Design review of a minibinder against a bacterial MarR family transcriptional regulator

The target is a bacterial MarR family transcriptional regulator: MNDAASKKEFARDAAPALRDAPGGSARLTRTLLHAREAVMRQLRPHLRMHGLTEQQWRVLSELTTVTEIAASDLAASTCLRASSLSRIIKDLEYRGLIARRAQLEDLRRTLVSITQRGNNLLHQIEPVSAQIRADVAGRFGADRLDSLAELADDLVAACGGPQAGDDDGE

The starting binder is: MKIKGEHKGKKSNVNYSVPMNDEEISFAYAEKKDGELTSGAHEFKNLEEIKEFAETTDELSEEVKEALKEGIKKVEEKLQ

A model of the two together, with the target as the first chain:
Amino acid sequence: MNDAASKKEFARDAAPALRDAPGGSARLTRTLLHAREAVMRQLRPHLRMHGLTEQQWRVLSELTTVTEIAASDLAASTCLRASSLSRIIKDLEYRGLIARRAQLEDLRRTLVSITQRGNNLLHQIEPVSAQIRADVAGRFGADRLDSLAELADDLVAACGGPQAGDDDGE
Amino acid sequence: MKIKGEHKGKKSNVNYSVPMNDEEISFAYAEKKDGELTSGAHEFKNLEEIKEFAETTDELSEEVKEALKEGIKKVEEKLQ
């Protein structure tokens, strides 16, 4: 059995049938990855200036939209694995940027909230994120960007909504 | 309290924020000049410190300094 030749051809020409299908998942997912990276690579150096990874910033940003949230729901909304989120929560709590407490009805369930110090840190980053958003809108078109975001939201909804996931931006 | 804004100067655009809580006040900015993006943040104990910095600093471009003075003015208006 000649396994090397089969794997070589499959790796180079993986998914010829997927190339033939409209909206084939291989091309789409690579394009979405590159689009996300094109926007995010500009922000990361500035996040590092504040001692934040992109994943930590995602967690803090999500916490500004709620008063409190269960860690399992936070993993879904940030698209993080539970183990990665647990480490992030510990680090952010140690730094005083978030607080957590056990829920009285179920002490195994952890609730998380952002602190005022965490909010202030995000506000220090906001000028950079605002400028990046303005630059992208100027180059690509604000209406086109809105349409793209709506289609991406629709795709997520069609696929079952936000889920906890792998750590794509470590 | 947070104050934020955009200062459109002749040489650059500056987005800024002036976050404030019970213990500190900060000035954070991003300056777009000739296609280059730079940023910074400065922390102060109170309003008097940030006002003194605005008058004496040589660490900021003129446009960023104008944005800082604009932000301070907005903070003072909100505290009235």

Every structure and outcome here is predicted by a computer model, and none has been tested experimentally.

The first variant changes the binder from S to K at position 17 and from E to I at position 24. S17, on strand 2, hydrogen bonds to the backbone of target H123 and rests on P127, while loop residue E24 only grazes target N120. The variant far outperforms the starting design in silico and becomes the incumbent, the design on which further changes are made. K17 lies against target H123 and hydrogen bonds to it, and I24 settles onto target N120. Both plausibly cover more of the target's helical surface, though their contributions cannot be separated.

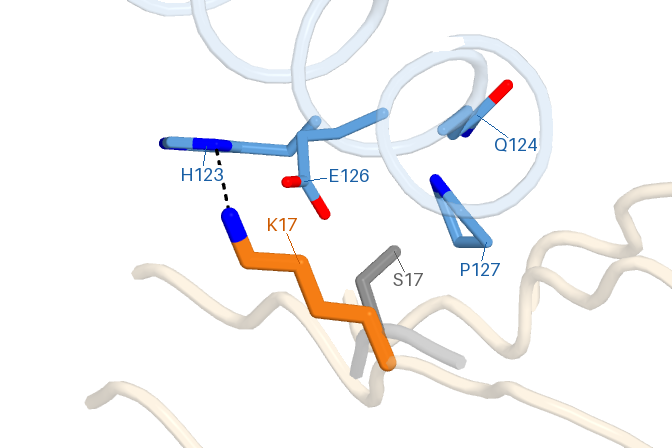
S to K at position 17, with the old side chain gray, the new one orange and target H123, Q124, E126 and P127 blue. The close-ups each come from a single predicted structure, whose polar contacts are dashed; a bond that most other predictions lack is treated as absent in the text.

Next come Y to F at position 16 and S to L at position 39. Y16, on strand 2, brushes target P127, and S39, on strand 4, hydrogen bonds to target H46 and touches V128. The predicted effect is strongly negative, and neither change is kept. The binder can no longer be placed reliably, so its new contacts are unknown. Leucine cannot make serine's hydrogen bond, but the loss of the tyrosine hydroxyl may also matter.

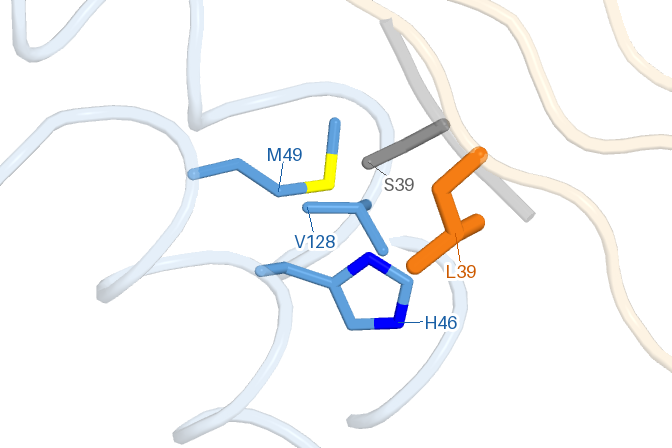
S to L at position 39, overlaid on the incumbent's pose, with target H46, M49 and V128.

Two changes on strand 4 follow, L to F at position 37 and E to D at position 43. L37 nestles against target V128, Q131 and I132, and E43 touches and hydrogen bonds to target Q124. This variant badly underperforms the incumbent in silico and is dropped. Its placement is uncertain: the ring may be too bulky, the aspartate too short, or both.

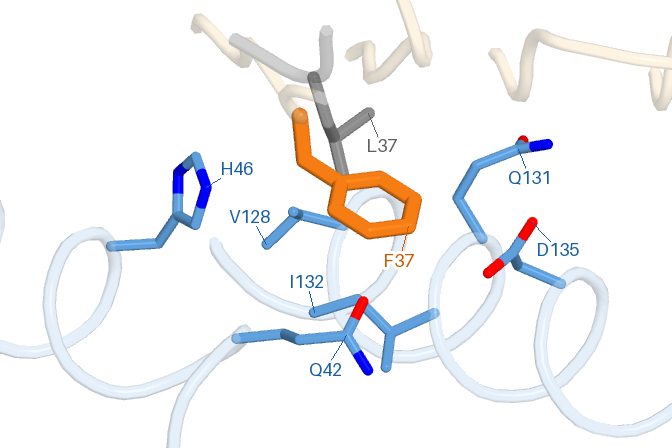
L to F at position 37, with target H46, V128, Q131 and I132.

A single change, S to V at position 39, replaces the serine that meets target H46 and V128. The predicted effect is large and negative, so serine stays. No dependable binding arrangement emerges. Valine, like leucine, adds nonpolar bulk and lacks a hydroxyl, which suggests that this site needs a small hydrogen bonding group.

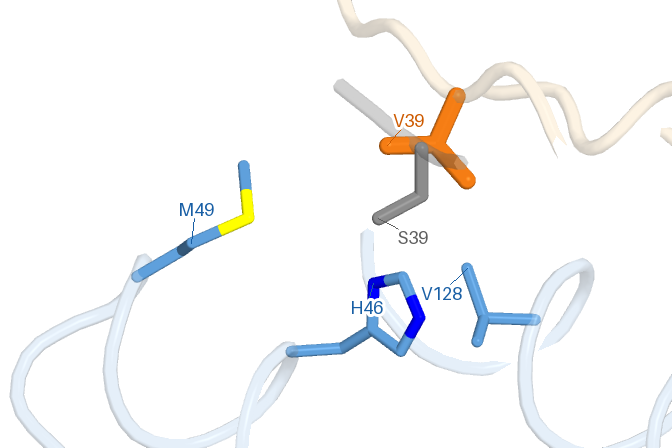
S to V at position 39, with target H46, M49 and V128.

Another variant combines N to D at position 21, L to S at position 37 and S to L at position 39. Loop residue N21 leans on target Q116, L37 covers target V128, Q131 and I132, and S39 bonds to target H46. In silico the combination underperforms by a wide margin and is discarded. There is no trustworthy pose to inspect. Exchanging the polar and nonpolar side chains of strand 4 may mismatch both sites, and the added charge cannot be judged separately.

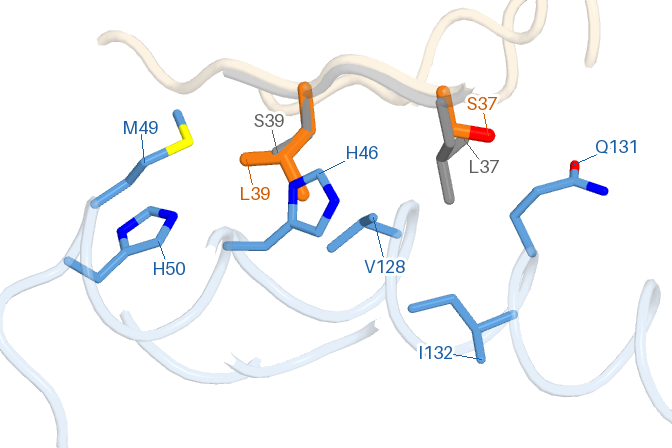
S to L at position 39 and L to S at position 37, overlaid on the incumbent's pose, with target H46, V128, Q131 and I132.

On strand 3, Y to L at position 29 replaces a ring that has only glancing contact with target P127. The predicted effect is sharply negative, and the incumbent stands. The binder's position on the target becomes unclear, which so faint a contact does not explain. The tyrosine may instead support the binder's own fold.

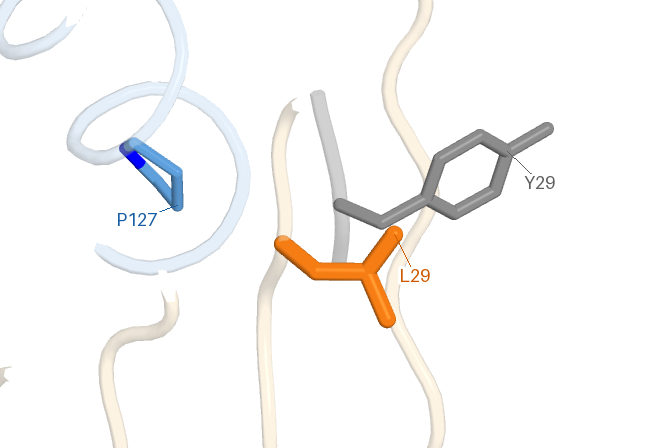
Y to L at position 29, with target P127.

The next variant carries K to L at position 17, N to D at position 21 and A to Y at position 30. K17 hydrogen bonds to target H123, N21 touches target Q116, and A30, on strand 3, sits against target P127 and V128. It heavily underperforms in silico and is set aside. The model cannot dock it with confidence. Tyrosine could crowd a close approach to the helix and leucine gives up a hydrogen bond, but no single change can be blamed.

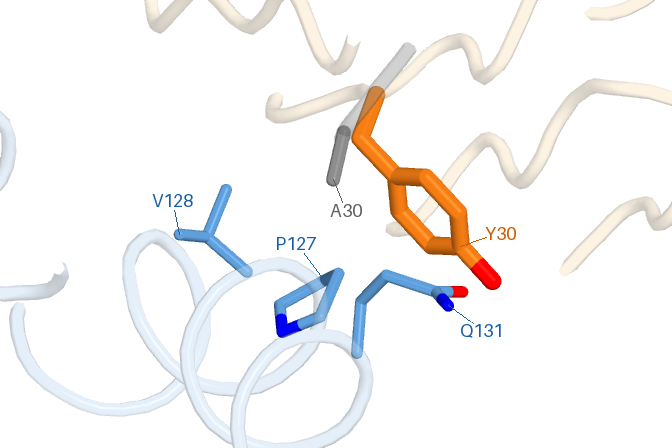
A to Y at position 30, with target P127, V128 and Q131.

E to L at position 43 replaces the glutamate that hydrogen bonds to target Q124. The predicted effect is strongly negative, so glutamate remains. With no reliable pose, the reason is an inference: leucine lacks the polar tip and the earlier aspartate lacks the reach, so both properties may count.

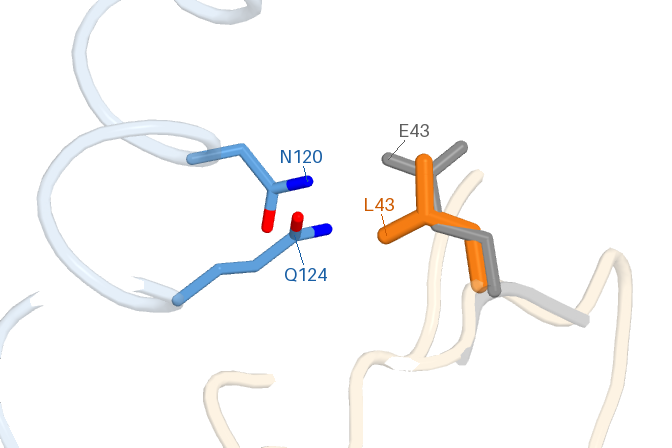
E to L at position 43, overlaid on the incumbent's pose, with target N120 and Q124.

On strand 2, P to Y at position 19 alters a residue that rests on target H123. The variant outperforms the incumbent in silico and takes its place. Y19 spans target N120 and H123 and hydrogen bonds to N119. Elsewhere, binder K4 gains a salt bridge to target E126, and binder S26 loses its hydrogen bond to target Q124. The broad ring probably helps by covering a further turn of the helix.

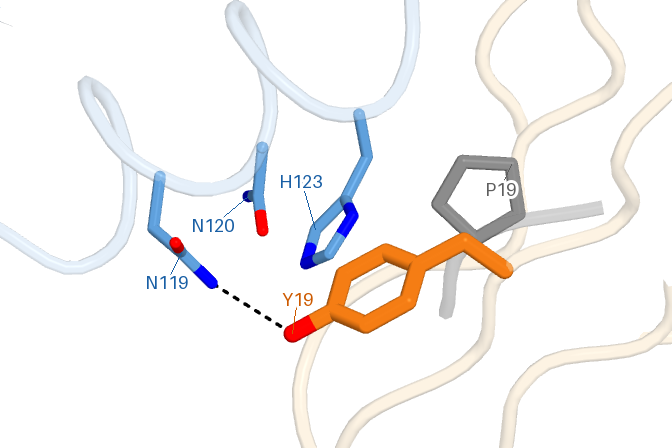
P to Y at position 19, with target N119, N120 and H123.

Three changes then arrive together: K to E at position 2, N to M at position 15 and V to A at position 64. K2, on strand 1, touches target H123; N15, on strand 2, hydrogen bonds to target Q131; and V64, in helix 2, has no lasting target contact. The predicted effect is positive, and all three enter the incumbent. E2 still touches target H123, M15 lies across target A130 and Q131, and A64 stays out of the interface. Binder A30 and K32 gain contact with target Q131, while the K4 salt bridge disappears. Methionine's flexible nonpolar chain is a plausible source of the gain, but it is never tested alone.

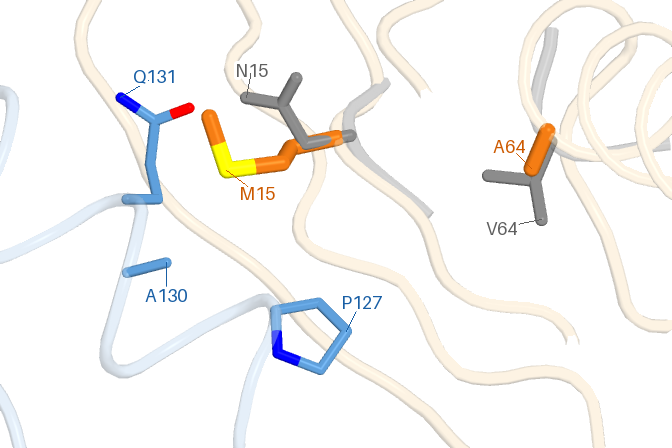
N to M at position 15 and V to A at position 64, with target P127, A130 and Q131.

A to S at position 28 adds a hydroxyl where strand 3 meets target Q124 and P127. The predicted effect is about neutral, and the incumbent keeps alanine. S28 retains both contacts and hydrogen bonds to the backbone of target Q124, while binder E2 parts from target H123. The new bond may only repay the cost of taking the hydroxyl out of water.

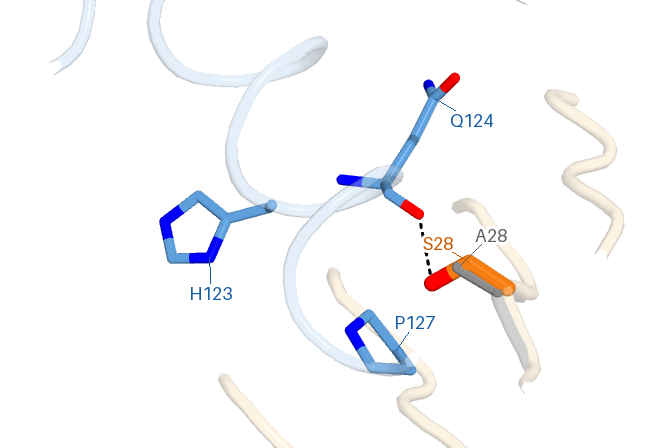
A to S at position 28, with target H123, Q124 and P127.

A further variant joins K to H at position 4, Y to S at position 19 and E to Y at position 23. K4, on strand 1, skims target E126, Y19 covers target N120 and H123, and loop residue E23 hydrogen bonds to target Q116. It greatly underperforms in silico and is not adopted. Neither H4 nor Y23 holds a steady target contact, S19 makes just a hydrogen bond to target H123, and binder N21 loses its bond to target N120. Losing both the ring's coverage and these loop bonds probably outweighs new backbone hydrogen bonds at target Q131.

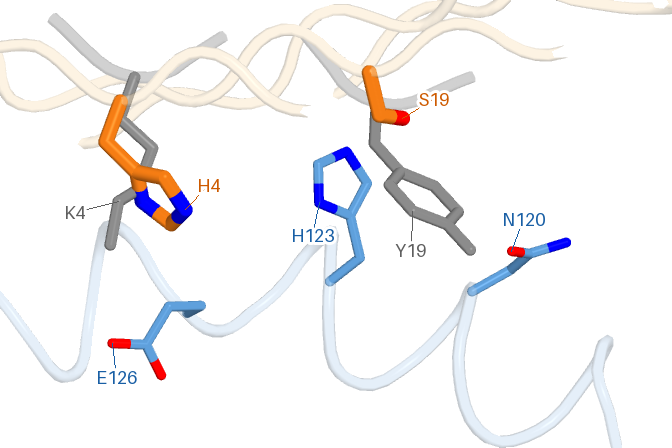
Y to S at position 19 and K to H at position 4, with target N120, H123 and E126.

N to S at position 21 shortens a side chain that touches target Q116 and hydrogen bonds to N120. The predicted effect is negative, and asparagine is retained. S21 scarcely reaches target Q116 and makes no bond to N120, so the amide's extra length appears useful.

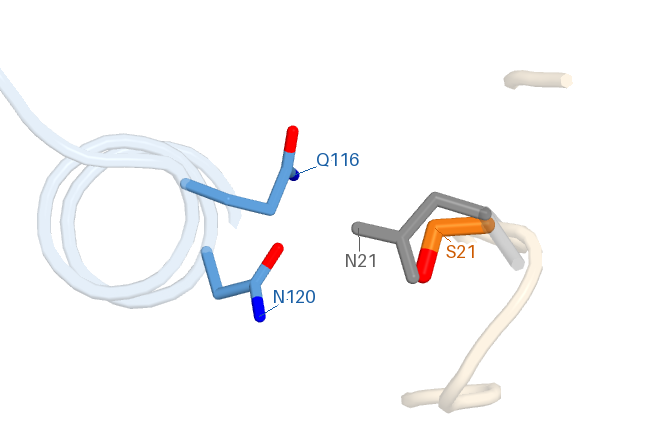
N to S at position 21, with target Q116 and N120.

K to R at position 17 is paired with D to W at position 22. In the incumbent, K17 hydrogen bonds to target H123 and forms a salt bridge with E126, while loop residue D22 bonds to target Q116. The pair underperforms in silico and is left behind. R17 keeps the salt bridge but trades target H123 for P127, and W22 finds no consistent partner. Either lost hydrogen bond could account for the decline.

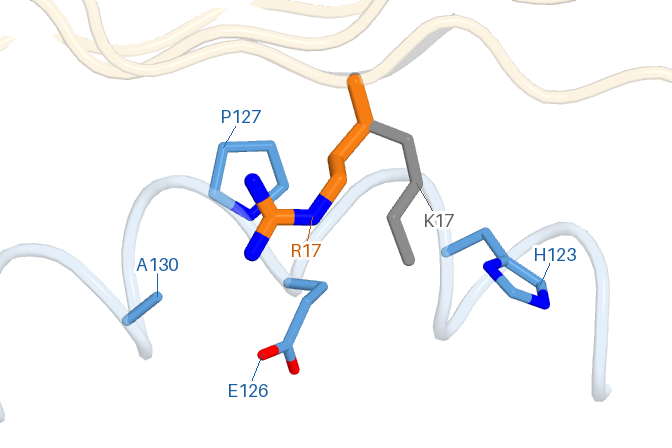
K to R at position 17, with target H123, E126, P127 and A130.

S to A at position 26 removes a hydroxyl on strand 3 from a residue that now only brushes target Q124. The predicted effect is large and negative, so serine stays. A26 has no persistent target contact, and binder A30 and K32 lose their packing against target Q131. These modest shifts do not explain the size of the drop.

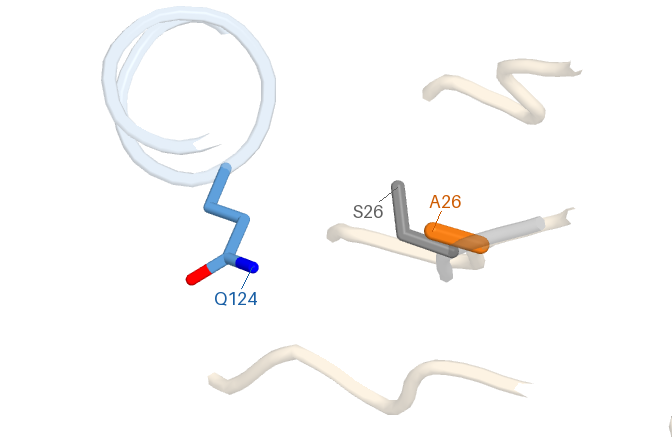
S to A at position 26, with target Q124.

The best design overall is the incumbent carrying E2, M15, K17, Y19, I24 and A64. It far outperforms the starting design in silico, and its interface is predicted with confidence. Its sequence is: MEIKGEHKGKKSNVMYKVYMNDEIISFAYAEKKDGELTSGAHEFKNLEEIKEFAETTDELSEEAKEALKEGIKKVEEKLQ

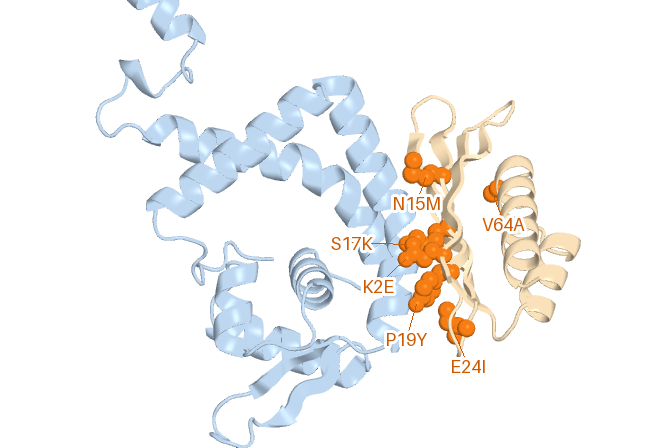
The whole final complex, with the target pale blue, the binder pale orange and the side chains that differ from the start as orange spheres.

The predictions favor a binder that lays its strands along the target's helical surface from Q116 to D135 and also reaches target H46. On strand 2 they favor long or broad side chains: tyrosine at position 19 over target N120 and H123, lysine at 17 between target H123 and E126, and methionine at 15 on target A130 and Q131. Only the tyrosine's benefit is shown in isolation. In the adjoining loop they favor polar residues at 21 to 23 that reach target Q116 and N120, with the clearest evidence for asparagine at 21, followed by isoleucine at 24.

On strands 3 and 4, the favored design is small where it meets the helix, with alanine or serine at 28 and alanine at 30. It keeps lysine at 32 paired with target D135, leucine at 37 against target V128 and I132, and serine at 39 bonded to target H46. The predictions argue against nonpolar replacements at 39 and 43 and, less certainly because other changes came with them, against aromatic rings at 22, 23, 30 and 37. They also favor preserving binder S26 and Y29, which matter far more than their faint target contacts suggest.